# Shaping a nanobody against a DUF2199 protein

Target, a DUF2199 domain-containing protein from Mucilaginibacter: MGAFNILKTEIPCINCNKLFPVEIQFKFGFKRQLKYQLYEKIIRTDGEDKGKGDIGAPNLPAVNVYGIAENAVCPYCSFFNPEEFDIRVEYDVLKKVNVMKDYQRYLSGNEGNYYEI

Starting nanobody: QVQLVETGGGLVQAGGSLRLSCAASGNTSGIDGMGWFRQAPGKQRELVAAIRRRGRTIYADSVKGRFTISRDNTKGSVYLQMNSLKPEDTAVYYCAAVLLTTSGTLAGYWGRGTQVTVSS

Predicted structure:
Amino acid sequence: MGAFNILKTEIPCINCNKLFPVEIQFKFGFKRQLKYQLYEKIIRTDGEDKGKGDIGAPNLPAVNVYGIAENAVCPYCSFFNPEEFDIRVEYDVLKKVNVMKDYQRYLSGNEGNYYEI
Amino acid sequence: QVQLVETGGGLVQAGGSLRLSCAASGNTSGIDGMGWFRQAPGKQRELVAAIRRRGRTIYADSVKGRFTISRDNTKGSVYLQMNSLKPEDTAVYYCAAVLLTTSGTLAGYWGRGTQVTVSS
């Protein structure tokens, strides 16, 4: 199923250091191809829709969410940048993005979508 | 510290095939991805293909269906199989690698390049 959300942000190119835009796909919260920027709160189903596909319990204090960019190629120098990210979410707020450090943490549960810190 | 050495370049007639190899040496355990760029005289260096640690690939539109990138994880090597070569594929081909260190630092590395010449 292609249901995921998108985080729109910028990362610095490892080769030329210029910031360039990326779209990072992730599965956390209500996953209906919603588009986010940093510092926005994850939308959750409640009331009538009752969370029937929401990923992760609401308002967890801190999690890393698995993120993947479809195309992390710098538009200025064409270098292929890292495509996997740790998306830090705290109390459902998208706080920051870092290049993924520990892929193994995602393998232990939650279908690889996130892990609690 | 990684060194990249390309091999397999040469002269080939249009419609022919070549296979490029790139061997990585040094501290290769942190390689996150490897790929190929090319640069023709008077043109900008452009991405040809790349392959990630977990196998995802990228190809330039101009080479899709003709070129195949593959990786030998045990050797830290990457290969570019080039089929149906055209004169516009003539260029110096460069291997590139991305390393992610245990501290989370990213670094990019380039090889010295190998010439591919496709005659008409």

The site centres on target F79, F80 and P82, with I14 and the acidic E83 and E84 nearby. Numbering is sequential along each chain, and edited positions are always the binder's. Every structure and binding effect here is computed, not measured. Each candidate is compared with the parent, the best design so far.

## CDR2 and the acidic edge

Binder R52 lies against target F80, hydrogen-bonds to the N81 backbone and forms a salt bridge with E83. Is predicted binding worse or better with R to Y at position 52?

Result: Better, and this becomes the parent. Tyrosine gives up the salt bridge but keeps the hydrogen bond and rests against target F80, N81 and E83. A broad ring may suit this surface more than a charge.

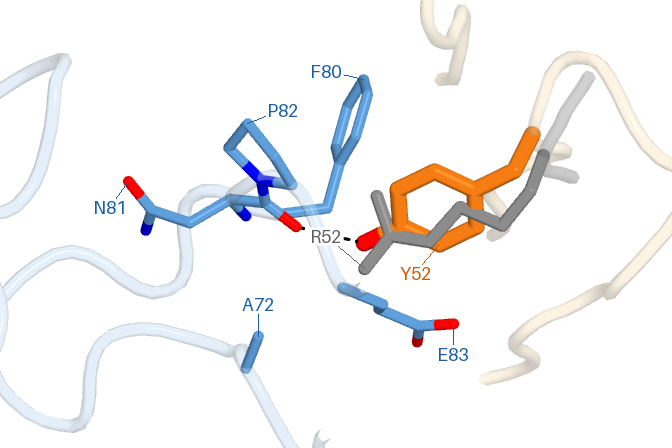
R to Y at position 52 near target F80, N81 and E83, with the old side chain gray, the new one orange and target residues blue. Here and below, any dashes link polar atoms that lie close in one sampled model; some don't hold up in repeat predictions, and the text doesn't count them.

Binder R54 pairs with target E84, and R56 with E83. Does reversing Y to R at position 52, with R to Y at 54 and R to F at 56, favour or disfavour predicted binding?

Result: Strongly disfavours it. No reliable pose emerges. The reversal undoes the earlier gain, while the aromatics remove charges that probably complement the target's glutamates.

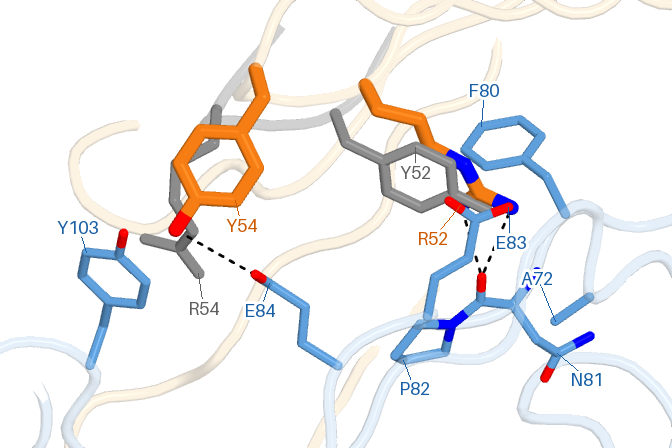
Y to R at position 52 and R to Y at 54, near target F80, E83 and E84.

## Around the target's F79, F80 and P82

In CDR1, G33 and G35 graze target F80, while V98 in CDR3 contacts I14, F79, F80 and P82. Is predicted binding preserved with G to R at position 33, G to Y at 35 and V to L at 98?

Result: No, it is greatly reduced, and the complex cannot be placed with confidence. Every edit adds bulk near target F80, suggesting crowding.

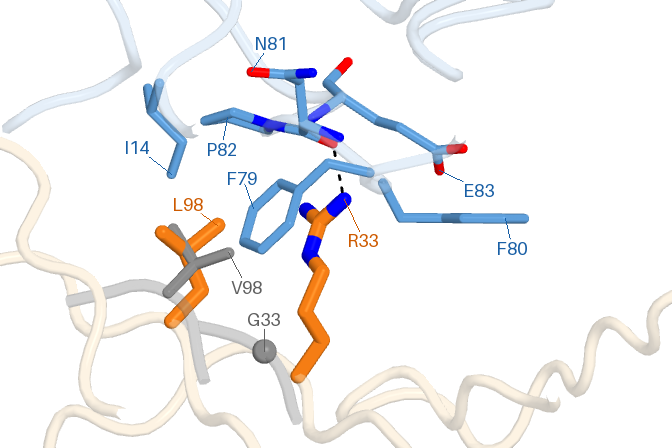
V to L at position 98 and G to R at 33, near target F79, F80 and P82.

Binder D32 only brushes target P82, as I58 does V73 and F80, and G108 does I14 and F79. With D to K at position 32, I to E at 58 and G to A at 108, would the modelled binder hold on more firmly?

Result: Yes, more firmly, and all three edits carry forward. K32 lies along target P82 and hydrogen-bonds to the M100 backbone, E58 meets V73, and A108 meets F79. Binder R53 takes over from R54 in pairing with target E84, while Y52 loses its hydrogen bond. The added contacts plausibly help, though no edit can be credited alone.

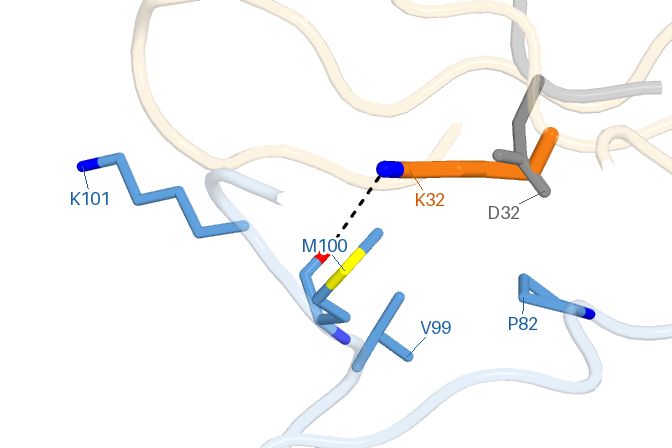
D to K at position 32, near target P82, V99 and M100.

Now Y52 contacts target F80 and E83, R54 pairs with E83, and A108 touches F79. Does a candidate with Y to F at position 52, R to P at 54 and A to S at 108 at least equal the parent's predicted binding?

Result: No, it falls far short, with no dependable pose. Proline removes a charge and may distort CDR2, but the other edits could also contribute.

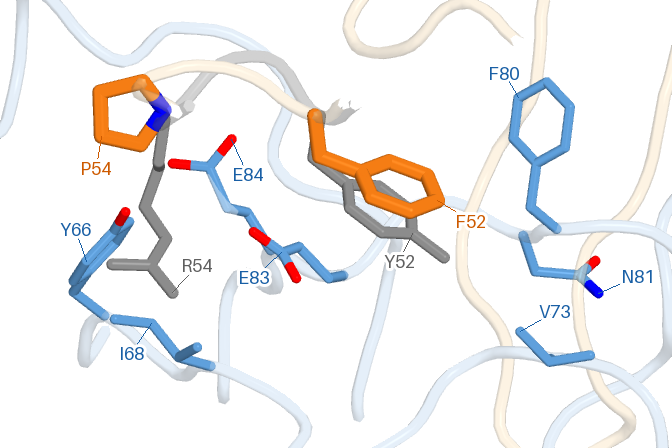
R to P at position 54 and Y to F at 52, laid onto the parent's pose near target I68, F80 and E83.

Binder K32 bonds to target M100, R56 pairs with E83, and V98 sits among I14, F79, F80 and P82. Is predicted binding worse or better with K to M at position 32, R to T at 56 and V to Y at 98?

Result: Much worse. M32 loses the backbone bond, T56 replaces the salt bridge with a hydrogen bond, and Y98 keeps valine's partners. Weaker polar anchoring or the added bulk could be responsible.

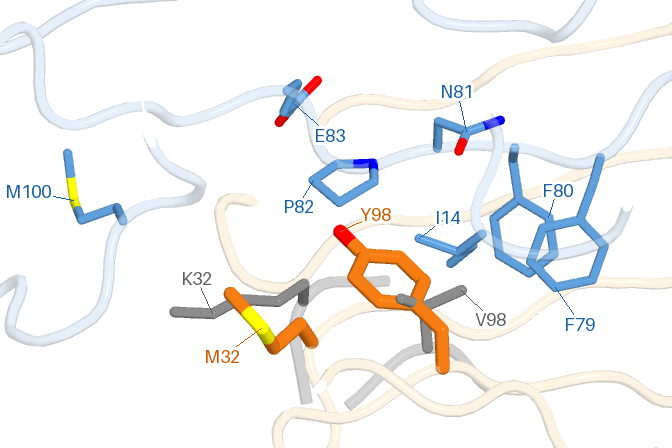
V to Y at position 98 and K to M at 32, near target F80, P82 and M100.

## CDR3 and position 52

Binder S103, in CDR3, makes no lasting target contact. Does S to D at position 103 favour or disfavour predicted binding?

Result: Neither, it seems, so the parent stays. Aspartate finds no steady partner either, which probably explains the indifference.

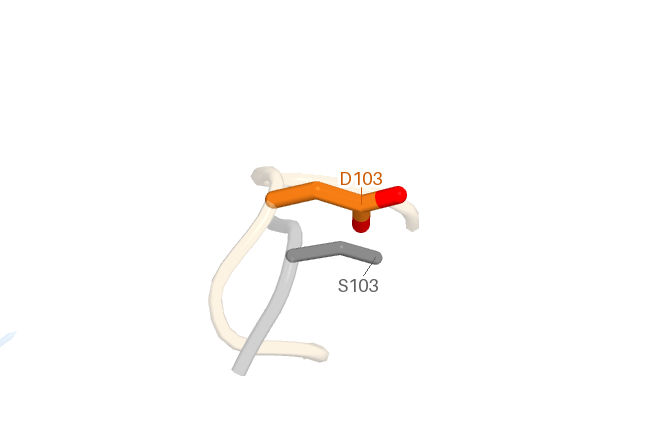
S to D at position 103, with no target residue close enough to draw.

The ring of binder Y52 rests on target F80 and E83. Is predicted binding preserved with Y to V at position 52?

Result: No, it is sharply reduced. Valine touches the same residues, but binder R53 trades target E84 for E83, and K32 leaves P82. A short, branched side chain probably fills this space poorly and lets its neighbours shift.

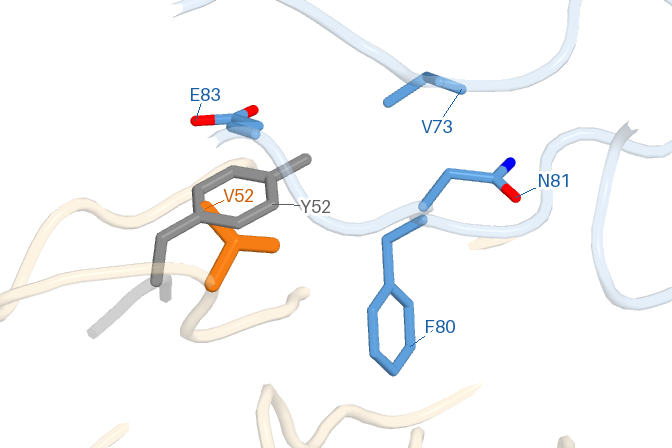
Y to V at position 52, near target F80, N81 and E83.

Binder T102 has no steady partner on the target. With T to P at position 102, would the modelled grip be firmer?

Result: No, about as firm as before, and the edit is dropped. Proline only skims target K101, and binder R56 gains a bond to the E70 backbone. This stretch of CDR3 seems peripheral.

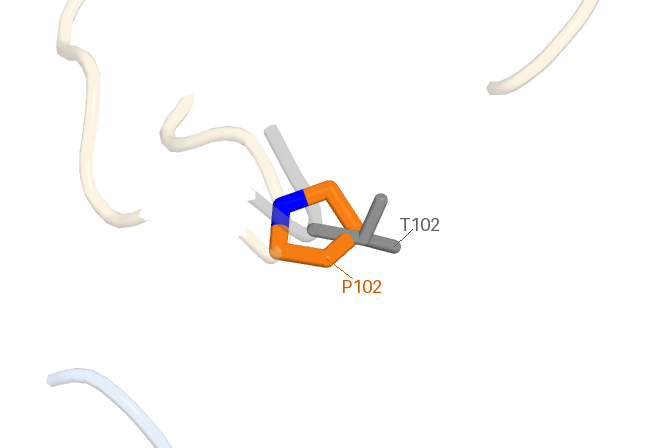
T to P at position 102, with no target residue near enough to show.

Binder L106 spans target I14, P82 and V99. Does L to A at position 106 keep predicted binding at least level with the parent?

Result: No, it falls short. Alanine retains target I14 and V99 but misses P82, as binder K32 now does too. Leucine's length probably helps fill this hydrophobic patch.

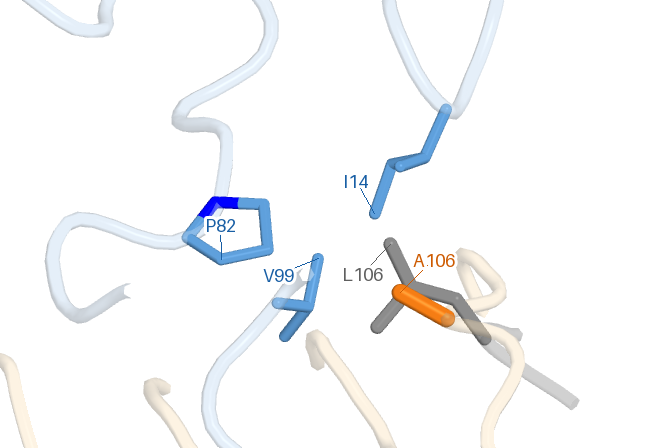
L to A at position 106, near target I14, P82 and V99.

The parent still has leucine across that patch. Is predicted binding worse or better with L to V at position 106?

Result: Far worse. Valine also misses target P82, and binder L47 and E58 lose V73. Size alone cannot explain why it trails alanine; branching next to the backbone may disturb the loop.

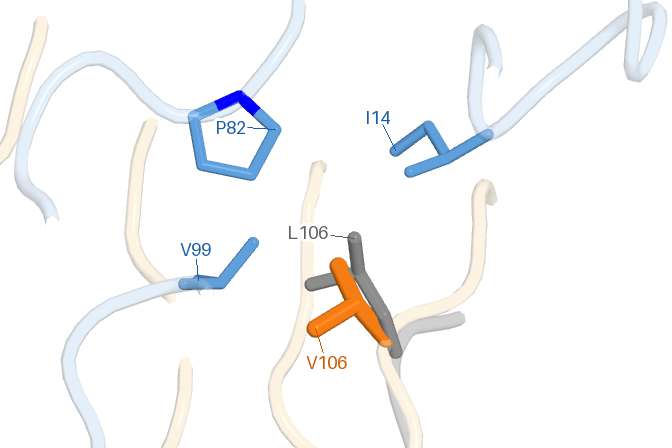
L to V at position 106, beside target I14, P82 and V99.

## The aromatic patch and its rim

Binder G33 grazes target F80, V98 contacts I14, F79, F80 and P82, and S103 has no steady partner. Does G to A at position 33, with V to A at 98 and S to D at 103, favour or disfavour predicted binding?

Result: Favours it, giving a new parent. A33 meets target F80 and A98 keeps only P82. Binder F37, A96 and A108 gain contact with target S78, F79 and I14 respectively, though L106 loses P82 and E58 loses V73. D103 remains unengaged and was neutral alone, so the alanines probably allow a closer fit.

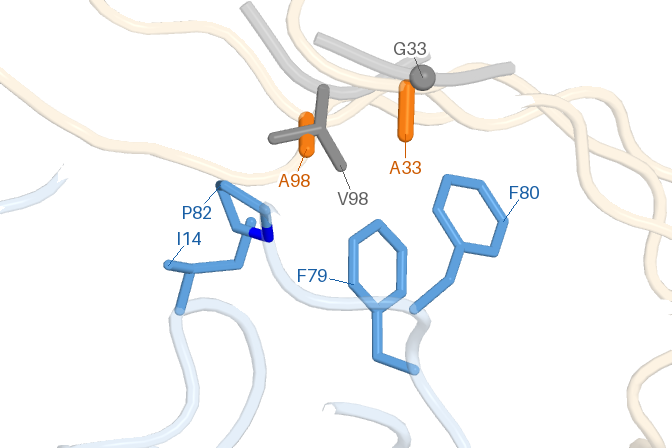
V to A at position 98 and G to A at 33, near target F79, F80 and P82.

In CDR2, Y52 contacts target F80, R53 pairs with E84, and R54 with E83. Is predicted binding preserved with Y to D at position 52, R to Y at 53 and R to H at 54?

Result: No, it drops steeply, leaving the pose uncertain. Removing arginines and adding an acid beside the target's glutamates likely spoils the charge match.

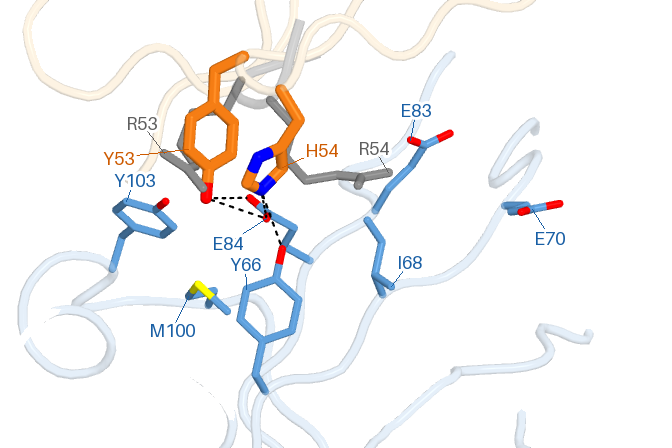
R to Y at position 53 and R to H at 54, near target E83, E84 and Y103.

The methyl of binder A33 touches target F80. With A to L at position 33, would the binder be expected to hold more firmly?

Result: No, far less firmly. Leucine reaches target N81 and P82 as well, but binder Y52 loses F80, K32 loses V99 and L47 loses V73. It seems to wedge its neighbours away, so extra contact need not mean better fit.

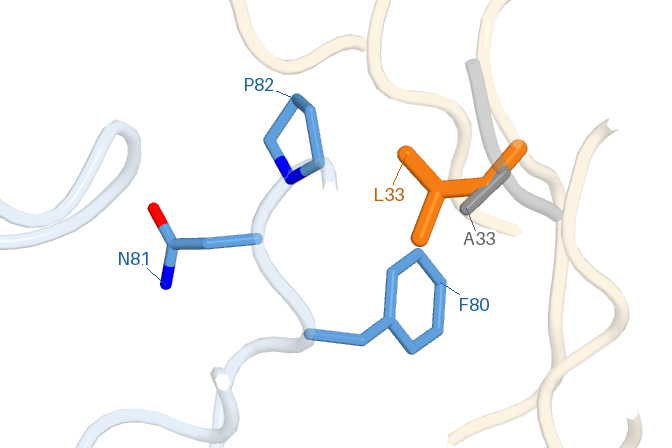
A to L at position 33, near target F80, N81 and P82.

Binder R56 engages target E70 and E83, L106 contacts I14 and V99, and A108 touches I14, N15 and F79. Does R to Y at position 56, with L to Y at 106 and A to M at 108, at least match the parent's predicted binding?

Result: No, it falls well short. The pose shifts: Y106 and M108 reach target F80, Y56 forms no salt bridge, and K32 loses P82, V99 and M100. The larger CDR3 residues may push the binder out of register.

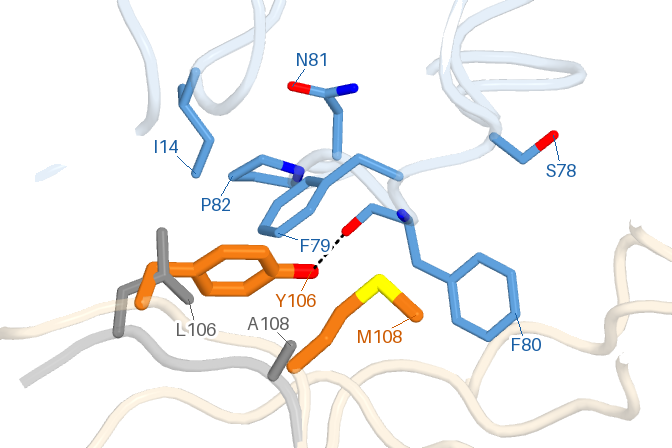
L to Y at position 106 and A to M at 108 near target I14, F79 and F80, with the parent laid onto the new pose.

Binder G35 brushes target F80, L100 contacts K101, and A108 adjoins F79. Is predicted binding worse or better with G to R at position 35, L to V at 100 and A to L at 108?

Result: Much worse, and no credible pose is found. Arginine and leucine may both be too large beside the target's phenylalanines.

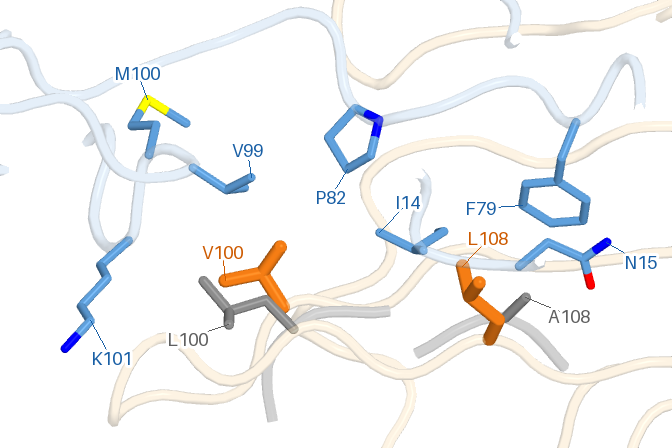
A to L at position 108 and L to V at 100, laid onto the parent's pose near target I14, F79 and K101.

Binder R54 pairs with target E83, A97 skims F79 and F80, and A108 sits against I14, N15 and F79. Does R to L at position 54, with A to M at 97 and A to H at 108, favour or disfavour predicted binding?

Result: Heavily disfavours it. Without a trustworthy pose, lost charge and added bulk remain inseparable suspects.

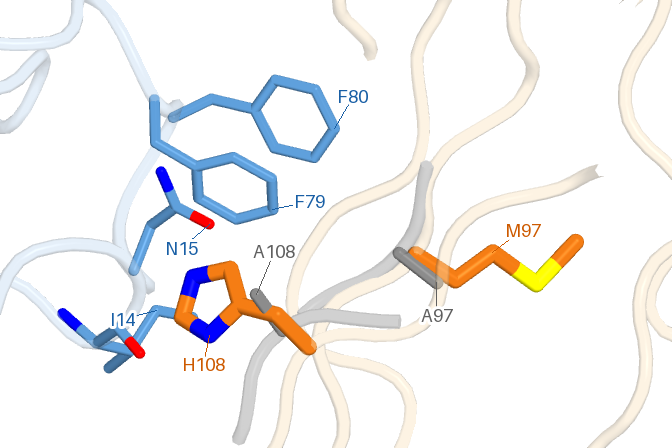
A to H at position 108 and A to M at 97, laid onto the parent's pose near target N15, F79 and F80.

## What this target wants

The best design carries K32, A33, Y52, E58, A98, D103 and A108. It has a confidently modelled interface and is predicted to bind far better than the start.

Its sequence: QVQLVETGGGLVQAGGSLRLSCAASGNTSGIKAMGWFRQAPGKQRELVAAIYRRGRTEYADSVKGRFTISRDNTKGSVYLQMNSLKPEDTAVYYCAAALLTTDGTLAAYWGRGTQVTVSS

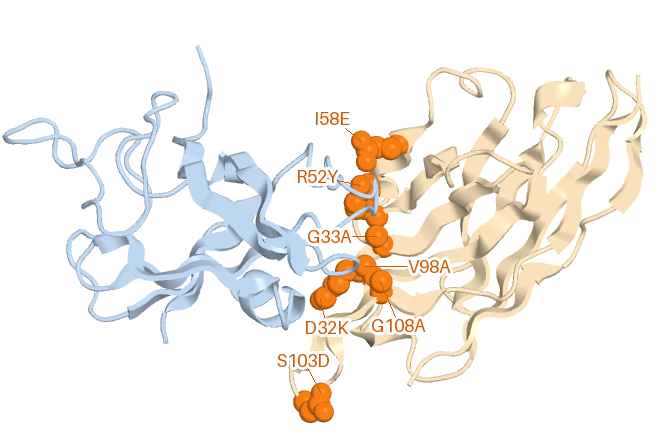
The final complex, with the target pale blue, the binder pale orange and side chains that differ from the start as orange spheres.

The predictions favour a snug cradle for target F79, F80 and P82, built from binder F37, L47, Y52 and W110 and lined with alanines at 33, 50, 96, 98 and 108. At the rim, they favour leucine at 106 against target I14 and V99, lysine at 32 reaching the M100 backbone, and arginines at 53, 54 and 56 facing E83 and E84. Much of this rests on grouped edits or on residues never varied. Binder positions 102 and 103 appear tolerant.

The clearest things to avoid are leucine at 33, valine at 52 and shorter side chains at 106. Candidates that put bulky residues at 35, 97, 98 or 108, or remove those rim arginines, also fare poorly in the predictions, though always alongside other edits.